Client: Which surface of this bacterial SET domain-containing protein does the minibinder cover?

The target is: MNQGAALYIHPGVKVRPCAWGYGVFTDAFIKAGDLIEECHYVKLPRAHSQNPQLQDYVFQLQWAANEAPREGEWVALVLGYGMIYNHAREPNTAYHREVARDLFCYHALRDIHPGEQLCISYGEDWWMSREQGVPA

The starting binder is: GDAEQRAFQRKARGTLRAILADPRFTDPELRRRVRELAALLSREGLDEATQRKPRVEYYRILQEVNHEVGDYED

Backbone model:
């Protein structure tokens, strides 16, 4: 099945240069709810992610129901295009960790048309940490 | 296919039930959305067009929950 098989990436999805470096775009129509990409990730001790430039790329490895919390011990460096998706306040792409397969998975939140950038939300806590002092 | 859709619905219902049981999620509107989605995903034989809105809502809920407490999966 998916054991040892290539991970999925929607065939129209590609990385392109944009104003802020790079972004993930699509050349194809993607229907609402469709899978966009499955990504492996590498675990990194949280203590090793304190570099400010790295902090913009790491994902939280929050505690799944089948994993006991351990003091925020780990973060993820998401592979494939996983760390390239840019943020938007009104994202067209959602991600989640699929714990059983140890993957990060990205799905369309609406119909996405050719030429559009695929954007996610980094979460309210991410914005607050960058704005410093903004209440939750 | 139909087998994939059934597997998705089973997994999603399990995750939604776990969210409802978790005391960290007290927002009545979130809880209402989760309950309604779980009921919808209990139906069988959903066609492709009818499947898409529940899938989108599911992934949206997962993202909201994950931003607060981390990944949810049943």
């Amino acid at each position: 099945m998916n054991q040892g098989a290539a991970l999925y990436i929607h065939p129209g999805v590609k990385v392109r240069p944009c104003a802020w470096g790079y972004g993930v775009f699509t050349d194809a129509f993607i229907k609402a709810g469709d899978l966009i990409e499955e990504c492996h990730y590498v675990k990194l001790p949280r203590a090793h992610s304190q570099n400010p430039q790295l902090q913009d790329y790491v994902f939280q490895l929050q505690w799944a129901a089948n994993e006991a919390p351990r003091e925020g011990e780990w973060v993820a460096l998401v592979l494939g295009y996983g760390m390239i998706y840019n943020h938007a306040r009104e994202p067209n792409t959602a991600y989640h960790r699929e714990v059983a397969r140890d993957l990060f998975c990205y799905h369309a939140l609406r119909d996405i048309h050719p030429g559009e950038q695929l954007c996610i939300s980094y979460g309210e806590d991410w914005w607050m940490s960058r704005e410093q002092g903004v209440p939750a | 296919g139909d087998a994939e859709q059934r597997a998705f619905q089973r997994k999603a219902r399990g995750t939604l039930r776990a969210i409802l049981a978790d005391p960290r999620f007290t927002d009545p509107e979130l809880r209402r959305r989760v309950r309604e989605l779980a009921a919808l995903l209990s139906r069988e034989g959903l066609d492709e067009a009818t499947q898409r809105k529940p899938r989108v809502e599911y992934y949206r809920i997962l993202q909201e929950v994950n931003h607060e407490v981390g990944d949810y999966e049943d």

Consultant: It covers the target strands bearing Ala94 to Glu98 and His107, plus neighbouring loops. The binder's third helix and the tail after it supply most contacts, while Lys11 in its first helix forms a salt bridge with target Glu98. All structures here are predicted, and every binding outcome is computed from them rather than measured.

Client: Is the Q63H variant a poorer binder than the starting design?

Consultant: No, it is predicted to bind better. Binder Gln63, in the third helix, rests against target Ala94. Histidine keeps that contact, adds packing against target Tyr95, and hydrogen-bonds to the backbones of Tyr95 and Ser121, although binder His67 stops packing against Ser121. A compact ring with polar nitrogens seems to suit these exposed backbone groups. This becomes the working design.

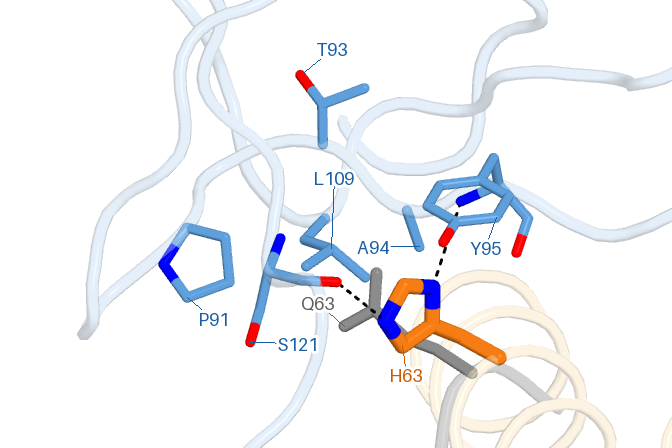
Q63H near target Ala94, Tyr95 and Ser121, with the old side chain gray, the new one orange and target residues blue. Only one of the repeated predictions is pictured each time, with dashes for its possible hydrogen bonds; the text goes by what most predictions agree on, which may be fewer bonds.

Client: What happens to binding when the binder carries E48Q?

Consultant: Predicted binding deteriorates. Glu48, in the third helix, grazes target Lys31, whereas glutamine makes no lasting contact. Removing the negative charge probably costs an attraction to that lysine, so Glu48 stays.

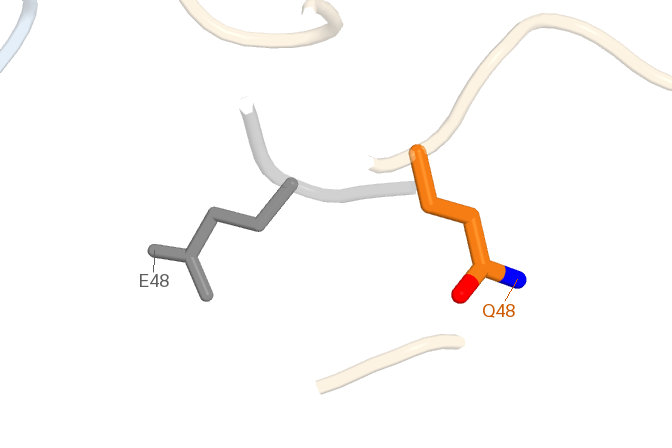
E48Q, with the old binder laid onto the new pose and no target residue close enough to draw.

Client: Do V56M and H63Y together render the binder less effective?

Consultant: Yes, far less effective in the prediction. Binder Val56 sits against target Ala32 and Leu109, and His63 bonds to the target backbone. With both helix positions enlarged, the binder cannot be placed reliably. Crowding is plausible, but this design cannot separate the two mutations. Neither is kept.

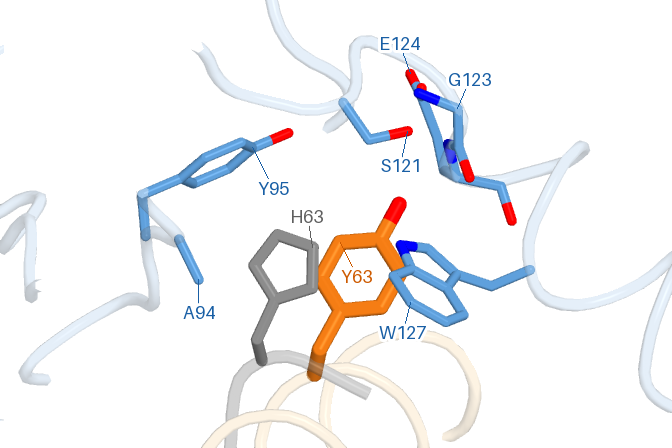
H63Y near target Ala94, Tyr95 and Ser121.

Client: Verdict on V56F?

Consultant: Strongly detrimental, as modelled. Valine's fit against target Ala32 and Leu109 gives way to an uncertain binding arrangement. Phenylalanine is also hydrophobic, so size or shape is the likely problem, as it may be for methionine. Val56 stays.

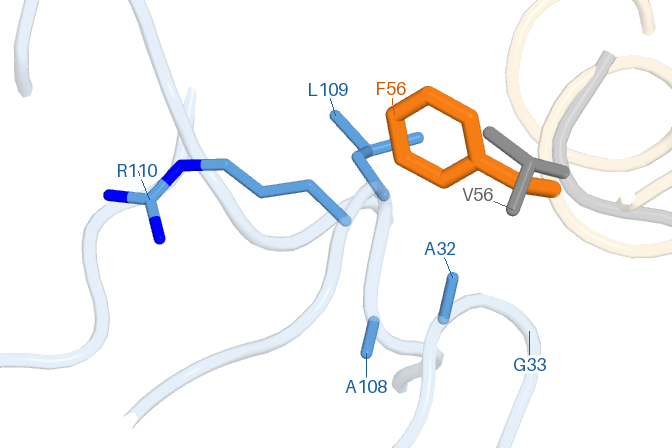
V56F laid onto the earlier design's pose, beside target Ala32, Gly33 and Leu109.

Client: Is the V69W variant a poorer binder than the working design?

Consultant: No, it is predicted to be about equivalent. In the binder's tail, Val69 brushes target Trp63 and Ala64, while tryptophan lies against target Trp63 and Pro69. Binder Arg24, Arg55 and His67 also gain contacts. Why these additions bring no benefit is unclear, and the mutation is left out.

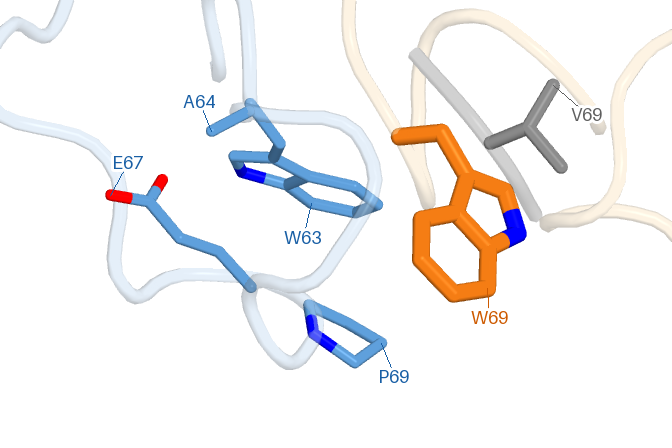
V69W near target Trp63, Ala64 and Pro69.

Client: What happens to binding with L62K and E68R?

Consultant: It is expected to weaken. At helix position 62, lysine meets target His96 just as leucine does. In the tail, arginine loses Glu68's faint contact with target Trp63. The added positive charge may be unwelcome around target Arg97, but neither mutation can be singled out. Both are dropped.

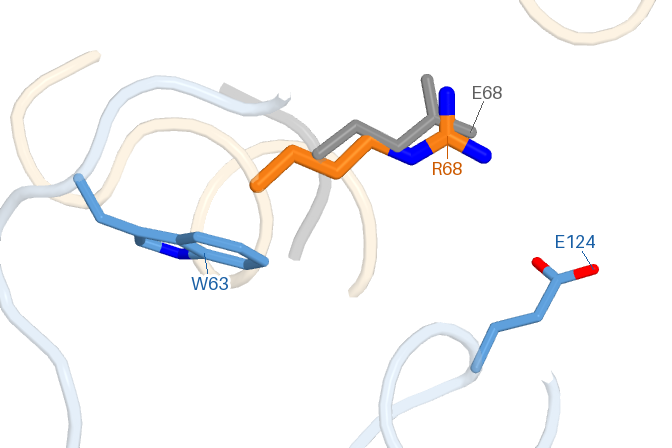
E68R with target Trp63 and Glu124.

Client: Do H63Y and E68L make the binder less effective?

Consultant: Yes, predicted binding is weaker. Tyrosine still lies against target Ala94 and Tyr95 and bonds to the Ser121 backbone, but lacks histidine's bond to the Tyr95 backbone. Binder Leu68 has no stable partner, and the binder shifts. The missing bond may matter, though either mutation could contribute. Neither is kept.

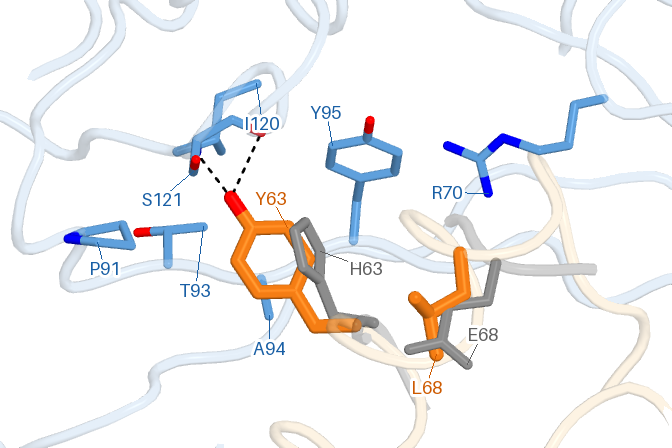
H63Y and E68L, with target Ala94, Tyr95 and Ser121.

Client: Verdict on R52W with E68L?

Consultant: Highly detrimental in the prediction. Arg52, in the third helix, forms a salt bridge with target Asp34 and a hydrogen bond to the Ala32 backbone, while lying against Lys31 despite their like charges. The variant has no dependable placement and is set aside. Since the previous design still docks with E68L, suspicion falls on the bulky, uncharged tryptophan.

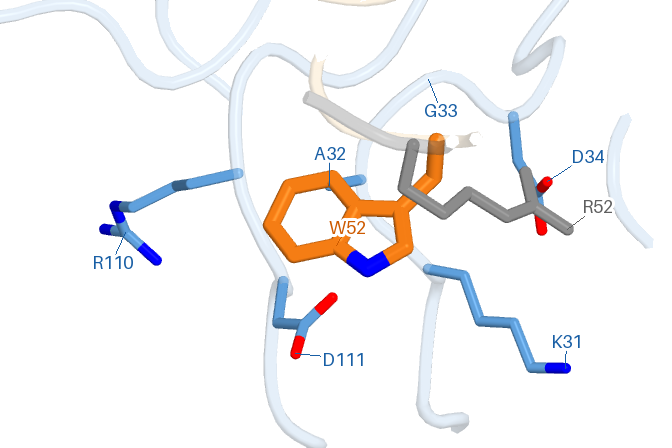
R52W laid onto the earlier design's pose, near target Lys31, Ala32 and Asp34.

Client: Is the E73L variant a poorer binder?

Consultant: No, its computed binding is about the same. Glu73, near the tail's tip, only skims target Val99 and Ala100 in the working design. Leucine makes no consistent contact and the binder shifts, suggesting that this side chain contributes little. Glu73 stays.

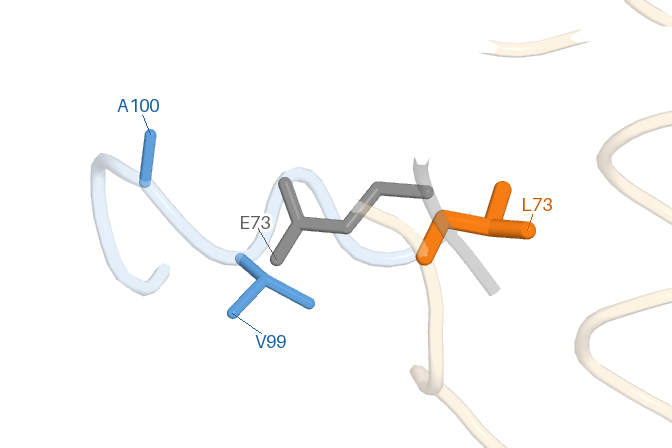
E73L near target Val99 and Ala100.

Client: What happens when the binder carries Y59D and H67W?

Consultant: Predicted binding deteriorates sharply. Tyr59, in the third helix, lies against target His96 and His107, and binder His67 hydrogen-bonds to target Tyr95. The variant has no trustworthy docking position. Losing the aromatic surface at 59 could explain this, but so could added bulk at 67. Both mutations are dropped.

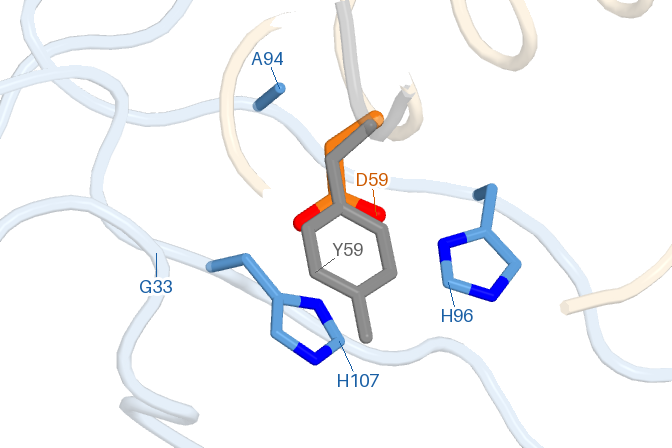
Y59D laid onto the earlier design's pose, beside target His96 and His107.

Client: Does N66R render the binder less effective?

Consultant: Yes, less effective as modelled. Asn66, just past the helix, lightly touches target His96 and Arg97. Arginine instead bonds to the backbone of target Gln60, and binder Arg55 gains contact with target Gly33. Its length, or its charge near Arg97, may outweigh those gains. Asn66 stays.

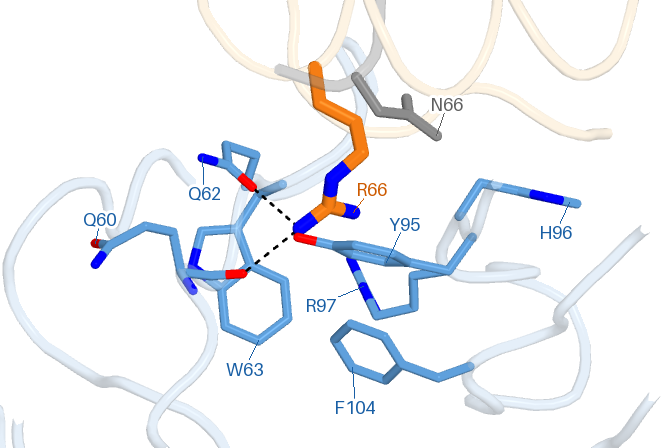
N66R among target Gln60, His96 and Arg97.

Client: Verdict on N66S?

Consultant: Neutral, by prediction. Serine keeps the same light contact with target His96 and Arg97, and binder Arg55 again meets target Gly33. A small, uncharged polar residue appears sufficient here. The working design is unchanged.

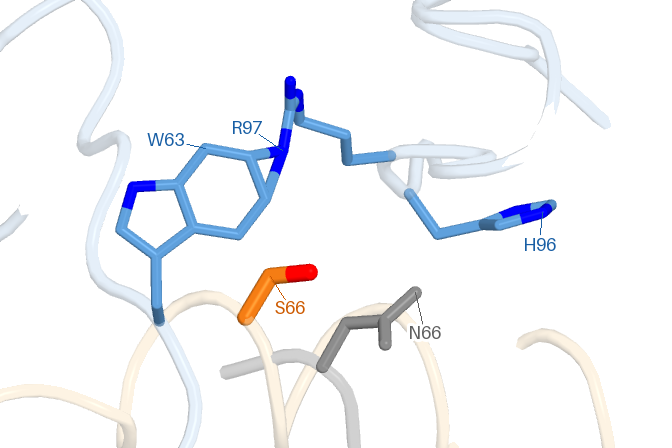
N66S near target Trp63, His96 and Arg97.

Client: Is the variant with H63L and G70L a poorer binder?

Consultant: Yes, it is predicted to be much poorer, with no reliable placement. Leucine's side chain cannot make His63's hydrogen bonds to the target backbone. Binder Gly70 passes close to target Gln62 and Trp63, where leucine could crowd or restrict the tail. Either may be responsible, and neither is kept.

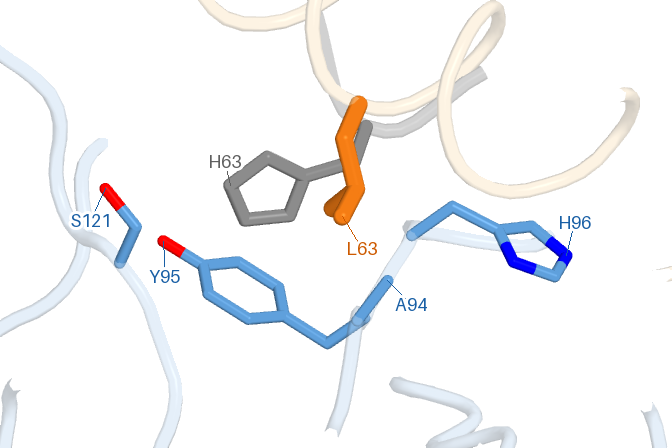
H63L laid onto the earlier design's pose, near target Ala94, Tyr95 and Ser121.

Client: What happens to binding with R52Q?

Consultant: It is expected to decline. Glutamine still touches target Ala32, but loses arginine's hydrogen bond to that backbone and its salt bridge with Asp34. Those interactions apparently outweigh any repulsion from target Lys31, so Arg52 stays.

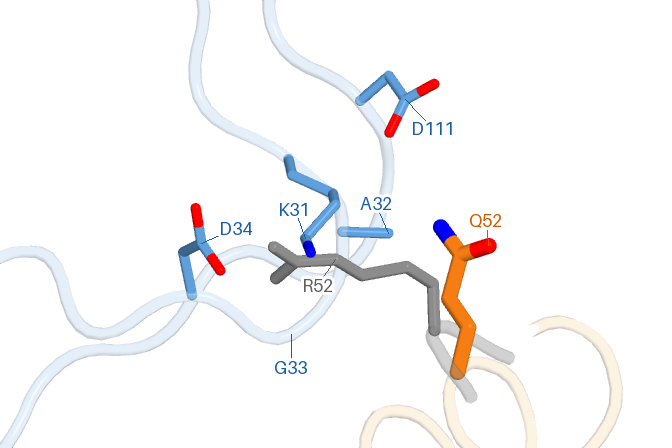
R52Q beside target Lys31, Ala32 and Asp34.

Client: Does V69D make the binder less effective?

Consultant: Yes, modelled binding is weaker. Aspartate trades valine's light contact with target Trp63 and Ala64 for a hydrogen bond to target Gln62, and the binder shifts. Since valine and tryptophan fare alike, this position may prefer a hydrophobic side chain. Val69 stays.

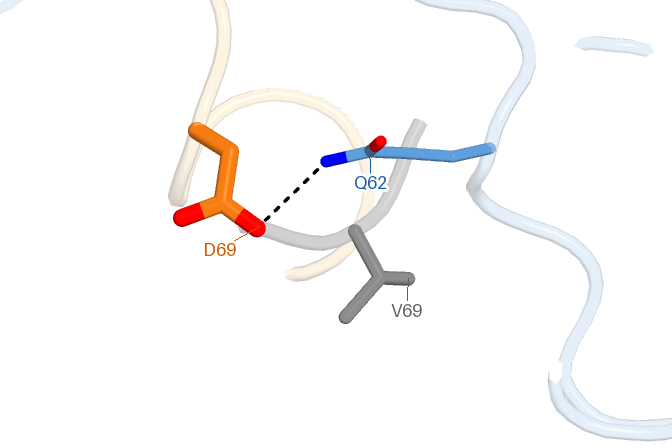
V69D near target Gln62, with the old binder laid onto the new pose.

Client: Verdict on E68P?

Consultant: Beneficial, by prediction. Where Glu68 only grazes target Trp63, proline nestles against Trp63, Ala64, Arg97 and Val99. The binder shifts, its His63 gains packing against target Ser121, and its Val69 meets target His96 and makes a backbone-to-backbone hydrogen bond with Arg97. Proline's ring restricts the chain and may hold the tail in a shape that pairs with the target strand. E68P joins the working design.

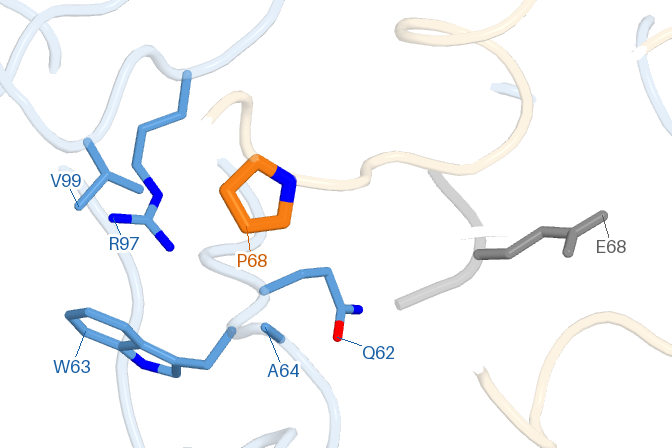
E68P among target Trp63, Ala64, Arg97 and Val99, with the old binder laid onto the new pose.

Client: Is the variant with K53A and V65S a poorer binder than this working design?

Consultant: No, it is predicted to be a better one. Neither helix position has a lasting target contact beforehand, and Ala53 still has none. The backbone of Ser65 now hydrogen-bonds to target Gln62, which binder Pro68 also touches. The helix end may settle more favorably, but the credit cannot be divided. Both mutations are carried forward.

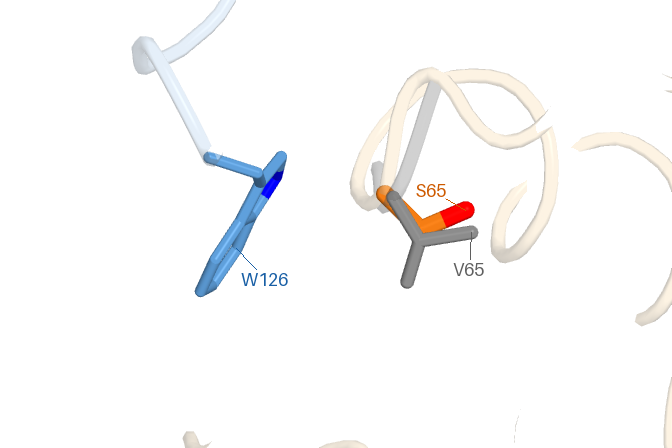
V65S with target Trp126.

Client: What happens when the binder carries F25Y and H67F?

Consultant: Predicted binding improves. Binder loop position 25 stays off the target with either residue, while position 67 swaps a faint contact with target Gln62 for one with Arg97. Binder Asn66 gains backbone and side-chain hydrogen bonds to Arg97, although binder Arg24 and Pro68 lose some packing. The benefit may be indirect and cannot be assigned to either mutation. Both are kept.

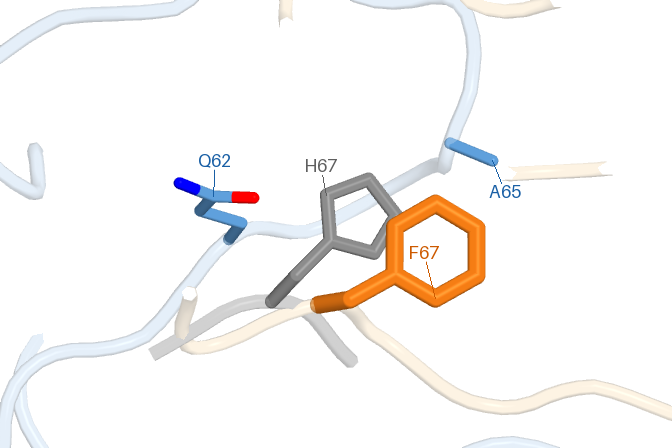
H67F with target Gln62 and Ala65.

Client: Do R52Q and R60P render the binder less effective?

Consultant: Yes, far less effective in the prediction. Binder Arg52 pairs with target Asp34 and Arg60 leans on target Leu109, but the variant cannot be placed with confidence. R52Q alone still docks in an earlier background, so proline probably adds damage by disrupting the third helix. Neither is kept.

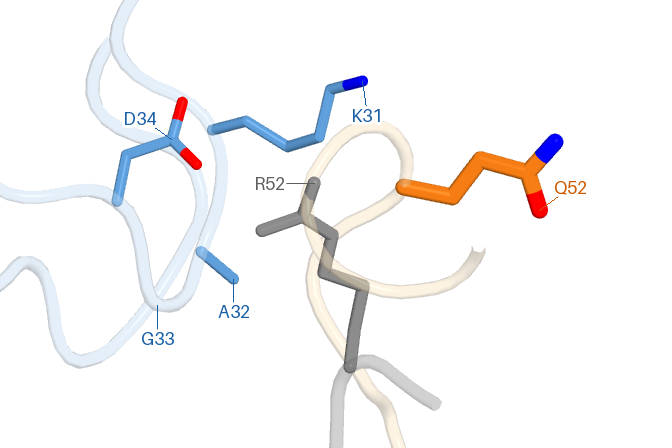
R52Q laid onto the earlier design's pose, near target Lys31, Ala32 and Asp34.

Client: Which design comes out best overall?

Consultant: The one carrying F25Y, K53A, Q63H, V65S, H67F and E68P. It is predicted to bind far better than the start, with a confidently modelled interface.

Its sequence is: GDAEQRAFQRKARGTLRAILADPRYTDPELRRRVRELAALLSREGLDEATQRAPRVEYYRILHESNFPVGDYED

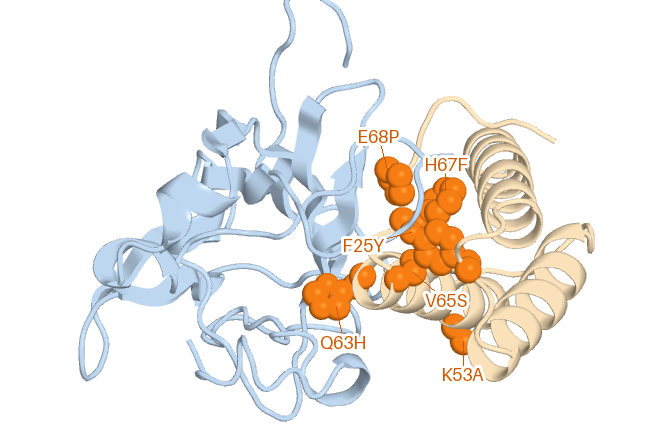
The whole final complex, with the target pale blue, the binder pale orange and side chains that differ from the start as orange spheres.

Client: What does this target want from a binder?

Consultant: The predictions favor an intact third helix with arginine at 52 for target Asp34, compact valine at 56 for Ala32 and Leu109, and histidine at 63 for the Tyr95 and Ser121 backbones. Binder Tyr59 and Leu62 cover target His96, and Arg60 rests on target Leu109. Salt bridges join binder Lys11 to target Glu98 and binder Glu48 to target Lys31.

In the tail, they favor a small polar residue at 66, proline at 68 and a hydrophobic residue at 69, whose backbone pairs with target Arg97 and Val99. They disfavor bulk at 56, removing the charge at 48 or 52, arginine at 66 and aspartate at 69. Replacing His63 or Tyr59, or putting proline at 60, also looks unfavorable, though that evidence comes only from paired mutations.